A phenylalanine on one helix of the Zooshikella ganghwensis phage tail assembly protein marks the site studied here, a largely hydrophobic surface bordered by charged side chains. The binder is a helical miniprotein of 70 residues.

The target sequence is: MKQLFKLEYPITVNGETIEEISLRRPTVKDAKAVEQMGGGEIEFSINMLACLSGIDKRSLENLDMVDFEKLGDFFEKNFRPRQQ

The starting design is: NSALLDKMLFAVIARIVIEQIYEKIRKAENSKDEEDKLSPEEIEELKELAKKIEKRLEKFLKRMEKLAAQ

Predicted structure:
Amino acid sequence: MKQLFKLEYPITVNGETIEEISLRRPTVKDAKAVEQMGGGEIEFSINMLACLSGIDKRSLENLDMVDFEKLGDFFEKNFRPRQQ
Amino acid sequence: NSALLDKMLFAVIARIVIEQIYEKIRKAENSKDEEDKLSPEEIEELKELAKKIEKRLEKFLKRMEKLAAQ
């Protein structure tokens, strides 16, 4: 099931302006794939967002800093690990 | 600039996927459902993946602590 993230600052994807990103829950398969891509912590985050949204990483690199901060809260709220 | 916020997102995503990996291992070791079963090799692969991401998260947090101390 995908969760909608509303952008405060829209981005352009292949000439189309988008105002929201549809994100699915991360899986173990996603974690394996993103880890194998390498790169630093920023690259890990962008590659994961690309995998979960289907949006190319070049477009996602244009996300506003405010939206990056809100994405952290969004992940915590919607994809939070189960606490025991 | 945006570097701090990107690193914060990394920490959140890393914690989420680490927990999901360990939950998958826990289910494989404790569940009788066929769809949860994993081979010993698959379990070791998942443990190694979790350790890699944990080390990256630990290094990231230590680096952030050093930057704050400057």

That phenylalanine, target Phe75, meets the binder's second helix, while the third helix runs past target Lys32, Glu35 and Glu41. All structures and binding verdicts are computed predictions, untested by experiment. Each design makes substitutions in the best binder so far, called the incumbent.

## Positions 6 and 53

Asp6 rests against target Ile42, and Ile53 grazes target Ala31 and Glu35. With Asp6 to Glu and Ile53 to Leu, predicted binding holds steady, and the incumbent stays. Glu6 finds no lasting partner, while Leu53 reaches target Phe44 as binder Ile13 leaves it, perhaps an even exchange.

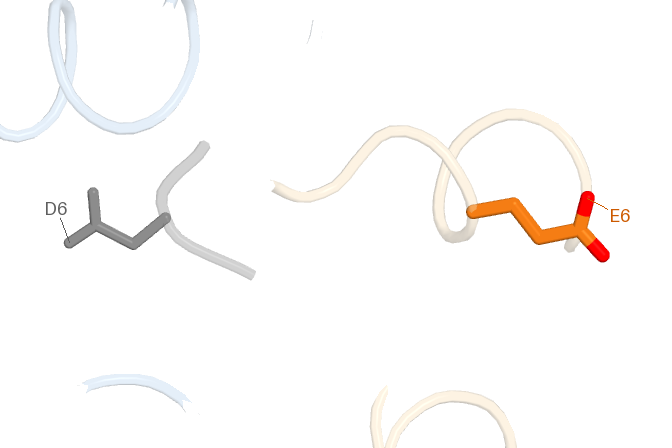
Asp6 to Glu, with the old side chain (gray) overlaid on the new (orange); target residues, elsewhere blue, are too distant to appear. Only one of the repeated predictions is pictured each time, with dashes for its possible hydrogen bonds; the description keeps to bonds found in a majority of the models.

## Positions 13 and 45

Ile13 nestles among target Phe44, Ser45, Met48 and Phe75, and Glu45 forms a salt bridge with target Lys32. If Ile13 to His and Glu45 to Trp are introduced, the predicted verdict is severe impairment. No reliable pose emerges. Burying polar histidine among hydrophobic groups is a plausible cause, although the tryptophan may contribute.

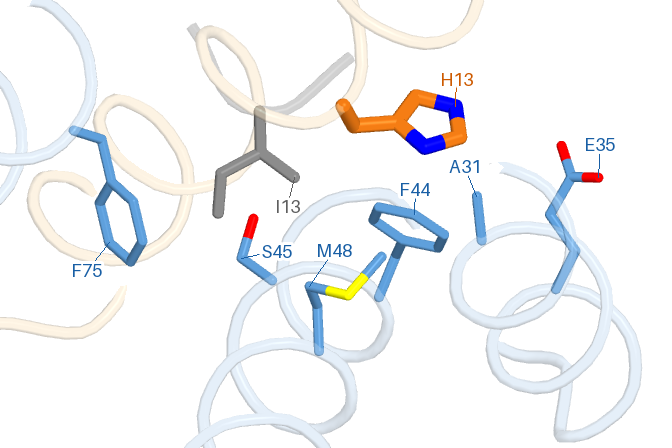
Ile13 to His, with target Phe44, Ser45, Met48 and Phe75.

## Positions 6, 19 and 56

Asp6 touches target Ile42, and Glu19 target Pro81. Arg56 pairs with target Glu35 and hydrogen-bonds to the target backbone at Gly39 and Gly40. Asp6 to Lys, Glu19 to Asp and Arg56 to Ile are expected to leave the binder less tightly bound. Asp19 keeps its contact, Lys6 has no steady one, and Ile56 merely brushes target Glu41. Losing arginine's polar network probably matters most.

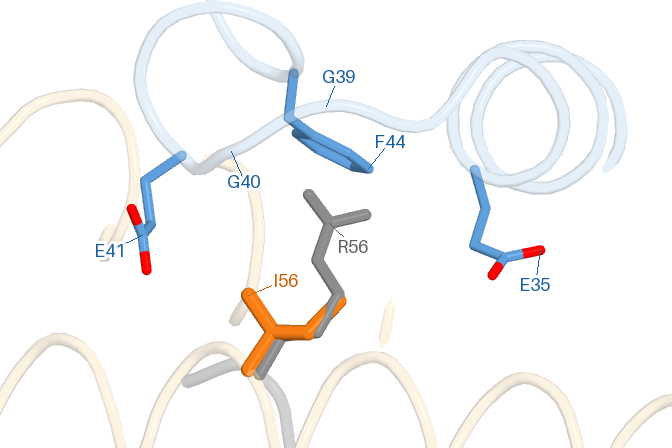
Arg56 to Ile, with target Glu35, Gly39, Gly40 and Glu41.

## Positions 19, 20 and 56

This design combines Glu19 to Asp, Gln20 to Trp and Arg56 to His. Gln20 hydrogen-bonds to the backbone of target Pro26, and the other two sit as just described. The computed annotation is strongly affinity-reducing. The binder cannot be placed with confidence, so tryptophan's bulk and histidine's short reach remain only candidate explanations.

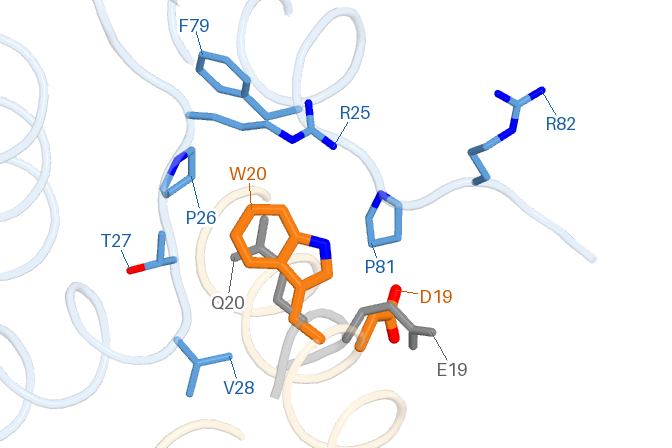
Gln20 to Trp and Glu19 to Asp, with target Pro26, Phe79 and Pro81.

## Position 10

Phe10 lies against target Glu41 and Phe44, with a backbone hydrogen bond to target Ser45. With Phe10 to Lys, the modelled binder grips the target far worse. Lysine keeps the hydrogen bond but loses the ring's packing, and new contacts elsewhere do not compensate. Despite the nearby glutamate, this spot appears to favor an aromatic surface over a positive charge.

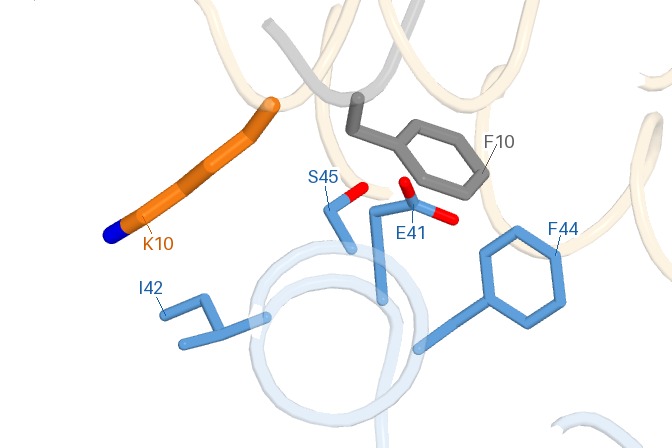
Phe10 to Lys, with target Glu41, Phe44 and Ser45.

## Positions 23, 46 and 49

Glu23 has no stable partner, Leu46 grazes target Val28, and Leu49 covers target Ala31, Lys32 and Glu35. Glu23 to Asp, Leu46 to Asn and Leu49 to Phe give a better predicted binder, the new incumbent.

Asp23 brushes target Pro81, Asn46 hydrogen-bonds to target Lys32, and Phe49 covers the same patch as leucine. Binder Lys52 and Arg56 gain salt bridges to target Glu35 and Glu41, respectively. A broader ring and added polar bonds may seat the third helix better, though the credit cannot be divided here.

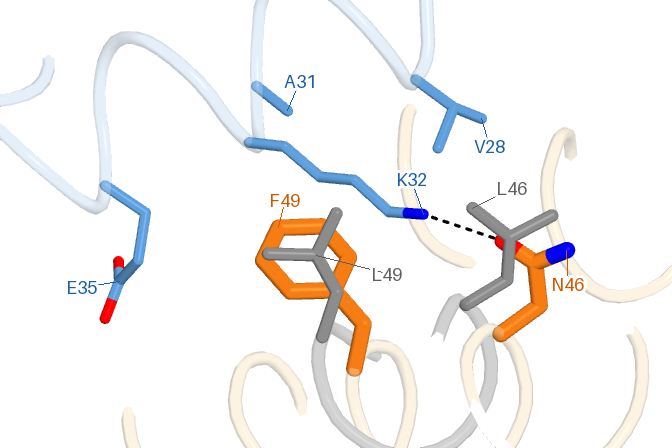
Leu49 to Phe and Leu46 to Asn, with target Val28, Ala31, Lys32 and Glu35.

## Position 53

Ile53, within the third helix, only skims target Glu35. With Ile53 to Pro, predicted binding weakens sharply. Proline skims the same residue, but binder Lys52 loses its salt bridge and binder Arg56 its bond to target Gly40. Lacking an amide hydrogen, proline probably distorts the helix that positions both.

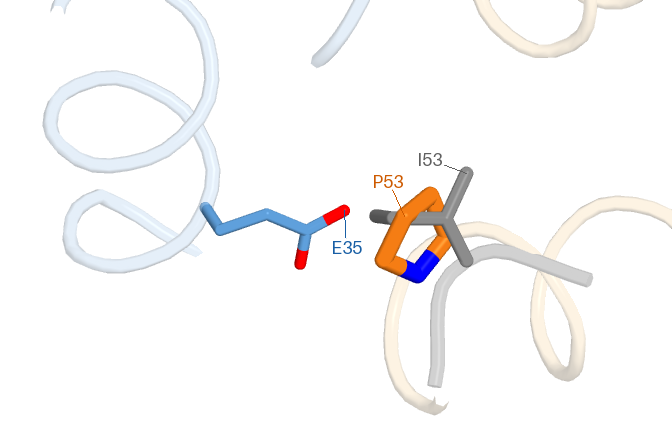
Ile53 to Pro, with target Glu35.

## Position 49

Phe49 spans target Ala31, Lys32 and Glu35. If Phe49 to Met is introduced, the computed verdict is marked impairment. Methionine retains only target Lys32, to which binder Asn46 no longer hydrogen-bonds. A flexible chain seems a poor replacement for a flat ring against this helix.

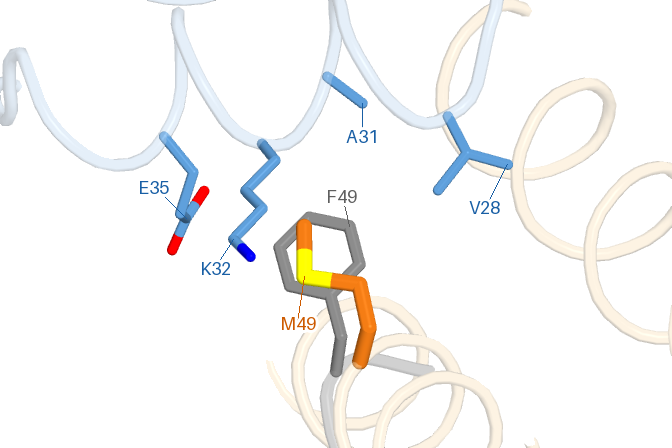
Phe49 to Met, with target Ala31, Lys32 and Glu35.

## Positions 10 and 45

Phe10 contacts target Glu41 and Phe44, while Glu45 now only grazes target Lys32. Phe10 to Leu with Glu45 to His is expected to leave binding much looser. Leu10 keeps both packing partners, but the backbone bond to target Ser45 disappears. His45 is unengaged, and binder Arg56 loses target Gly39, Gly40 and Glu41. Leucine may be too small to maintain the local arrangement, although its effect is not isolated.

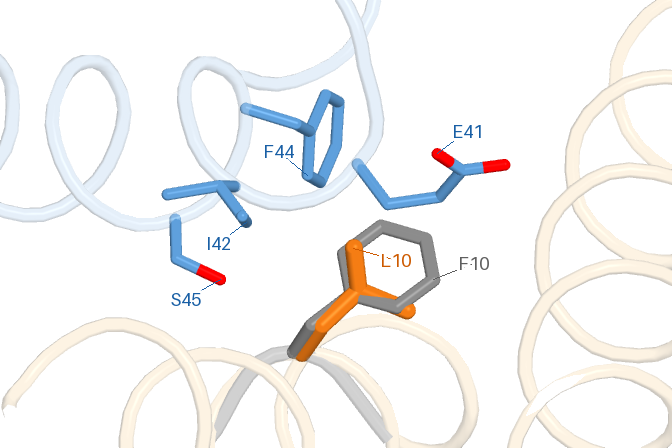
Phe10 to Leu, with target Glu41, Phe44 and Ser45.

## Positions 7 and 60

Lys7 lightly touches target Gly72 and Asp73, and Phe60 leans on target Glu41. The predicted annotation for Lys7 to Leu with Phe60 to Leu is affinity-reducing. Leu7 skims target Glu41 and Ile42, and Leu60 keeps the ring's partner. These contacts do not explain the decline.

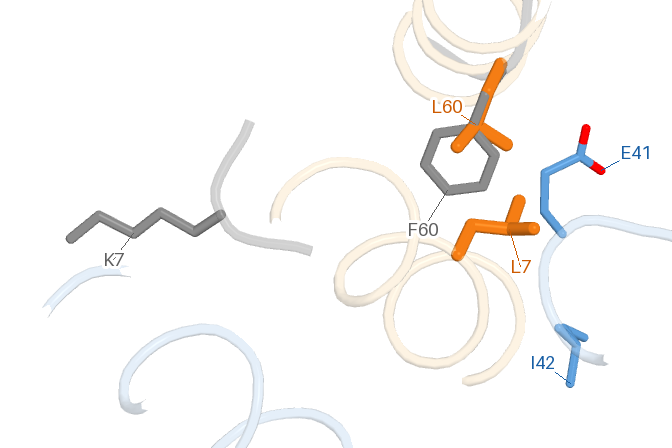
Lys7 to Leu and Phe60 to Leu, the old binder overlaid on the new pose, with target Glu41 and Ile42.

## Position 5

Leu5, in the first helix, has no persistent target contact in the incumbent. With Leu5 to Ile, the binder is predicted to grip better and becomes the incumbent. Ile5 is equally unengaged, though binder Ile16 gains contact with target Arg80. The reason for the improvement is unclear.

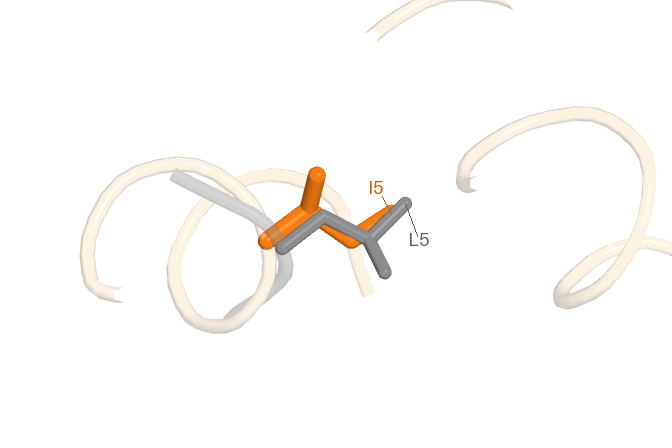
Leu5 to Ile, with no target residue near enough to draw.

## Positions 16 and 20

Ile16 meets target Phe75, Phe79 and Arg80, and Gln20 bonds to the backbone of target Pro26. Ile16 to Val and Gln20 to Thr yield a better computed binder, and both are carried forward. Val16 keeps only target Phe79, and Thr20 gives up the hydrogen bond. However, binder Ile13, Asp23 and Lys24 now settle against target Phe44, Pro81 and Val28, respectively, suggesting that smaller side chains let the whole helix fit better.

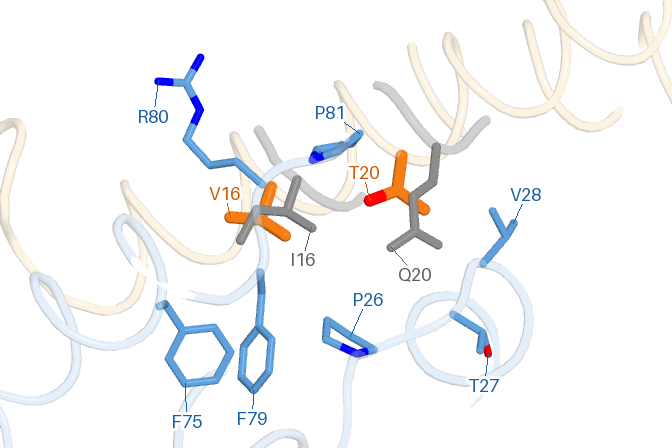
Ile16 to Val and Gln20 to Thr, with target Pro26, Val28, Phe75, Phe79 and Pro81.

## Position 9

Leu9 sits among target Ser45, Phe68, Leu71 and Phe75. With Leu9 to Ile, predicted binding is essentially unchanged, and the incumbent stands. Isoleucine makes only light contacts in much the same pocket, which may tolerate a different shape of similar hydrophobicity.

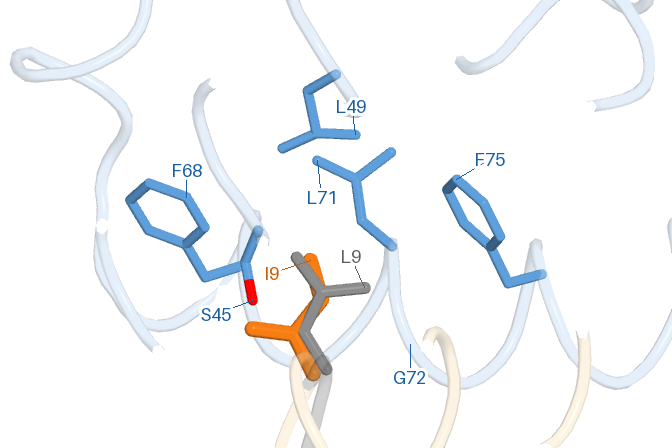
Leu9 to Ile, with target Ser45, Phe68, Leu71 and Phe75.

## Position 21

Ile21 rests on target Val28. If Ile21 to Thr is introduced, the modelled verdict is little change, so isoleucine stays. Threonine, also beta-branched, preserves the contact, plausibly through its methyl group.

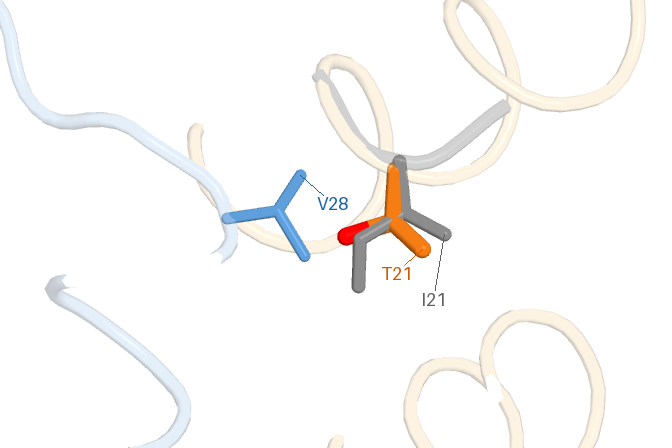
Ile21 to Thr, with target Val28.

## Positions 45 and 52

In the incumbent, Glu45 and Lys52 form salt bridges with target Lys32 and Glu35, respectively. Glu45 to Asp and Lys52 to Arg are expected to leave binding about as tight, and are not retained. Both bridges vanish, while binder Leu9 gains target Leu49 and binder Phe10 bonds to target Ser45 again. Either the bridges contribute little or these gains offset them.

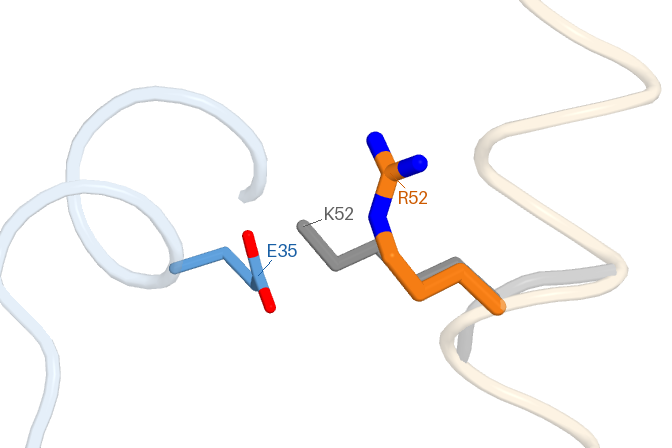
Lys52 to Arg, with target Glu35.

## Position 45

Glu45 pairs with target Lys32 from the third helix. The computed annotation for Glu45 to Pro is affinity-reducing. The bridge is lost, but the preceding design tolerates that loss, so backbone strain or removal of the negative charge is a likelier cause.

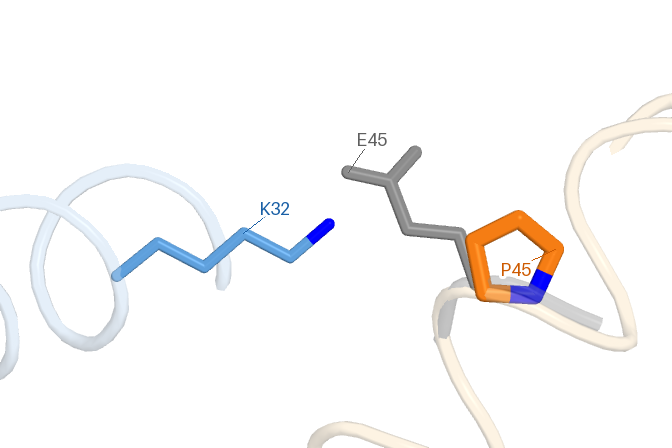
Glu45 to Pro, with target Lys32.

## Position 17

Val17 fits against target Ala31. With Val17 to Glu, the predicted grip is far worse. No trustworthy pose is found, probably because a larger, charged side chain is forced into a snug nonpolar space.

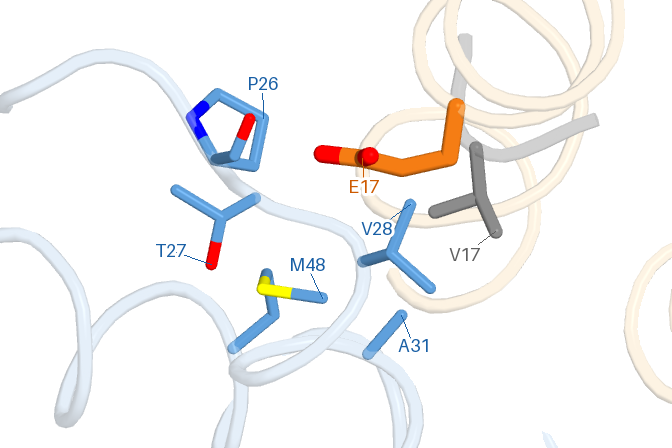
Val17 to Glu, overlaid on the earlier pose, with target Val28, Ala31 and Met48.

## Positions 7 and 45

Lys7 grazes target Gly72 and Asp73, and Glu45 pairs with target Lys32. Lys7 to Tyr and Glu45 to Ala make a worse predicted binder. Neither new residue holds a steady contact. Each substitution removes a charge that complements the nearby target surface, so either could be responsible.

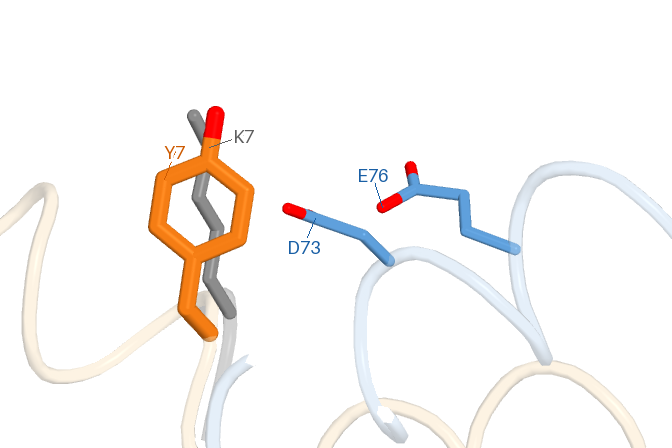
Lys7 to Tyr, with target Asp73 and Glu76.

## What the predictions favor

The best design carries Leu5 to Ile, Ile16 to Val, Gln20 to Thr, Glu23 to Asp, Leu46 to Asn and Leu49 to Phe. Its interface is confidently modelled, and its predicted binding is far better than that of the starting design.

Its sequence is: NSALIDKMLFAVIARVVIETIYDKIRKAENSKDEEDKLSPEEIEENKEFAKKIEKRLEKFLKRMEKLAAQ

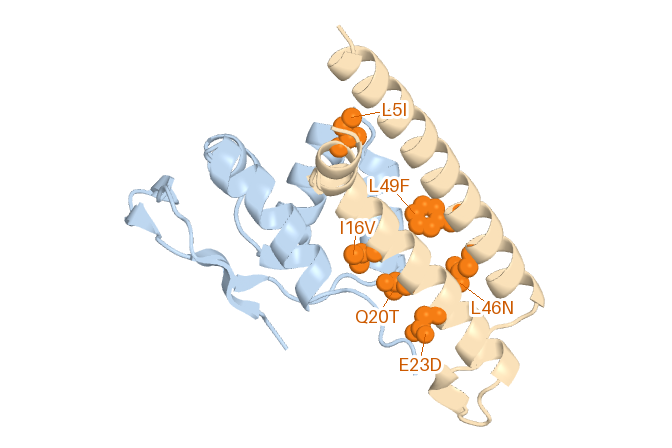
The final complex, with the target pale blue, the binder pale orange and the substituted side chains as orange spheres.

The predictions favor a hydrophobic face on the binder's second helix, where Leu9, Phe10, Val12, Ile13 and Val17 cover the target surface around Ala31, Phe44, Met48 and Phe75. Position 10 does best with an aromatic ring, and positions 16 and 20, tested together, with small branched side chains. Positions 9 and 21 accept modest changes, while isoleucine is preferred at position 5 without an evident reason.

On the third helix, they favor binder Phe49 across target Ala31, Lys32 and Glu35, a hydrogen-bonding Asn46 beside it, and binder Arg56 engaging target Glu35, Glu41 and the glycine loop between them. Keeping binder Lys7, Phe60 and an acidic residue at position 45 seems prudent, on weaker evidence. The predictions argue against charges at positions 10 and 17, methionine at position 49, proline in the third helix and, less certainly, a polar residue at position 13 or a bulky one at position 20.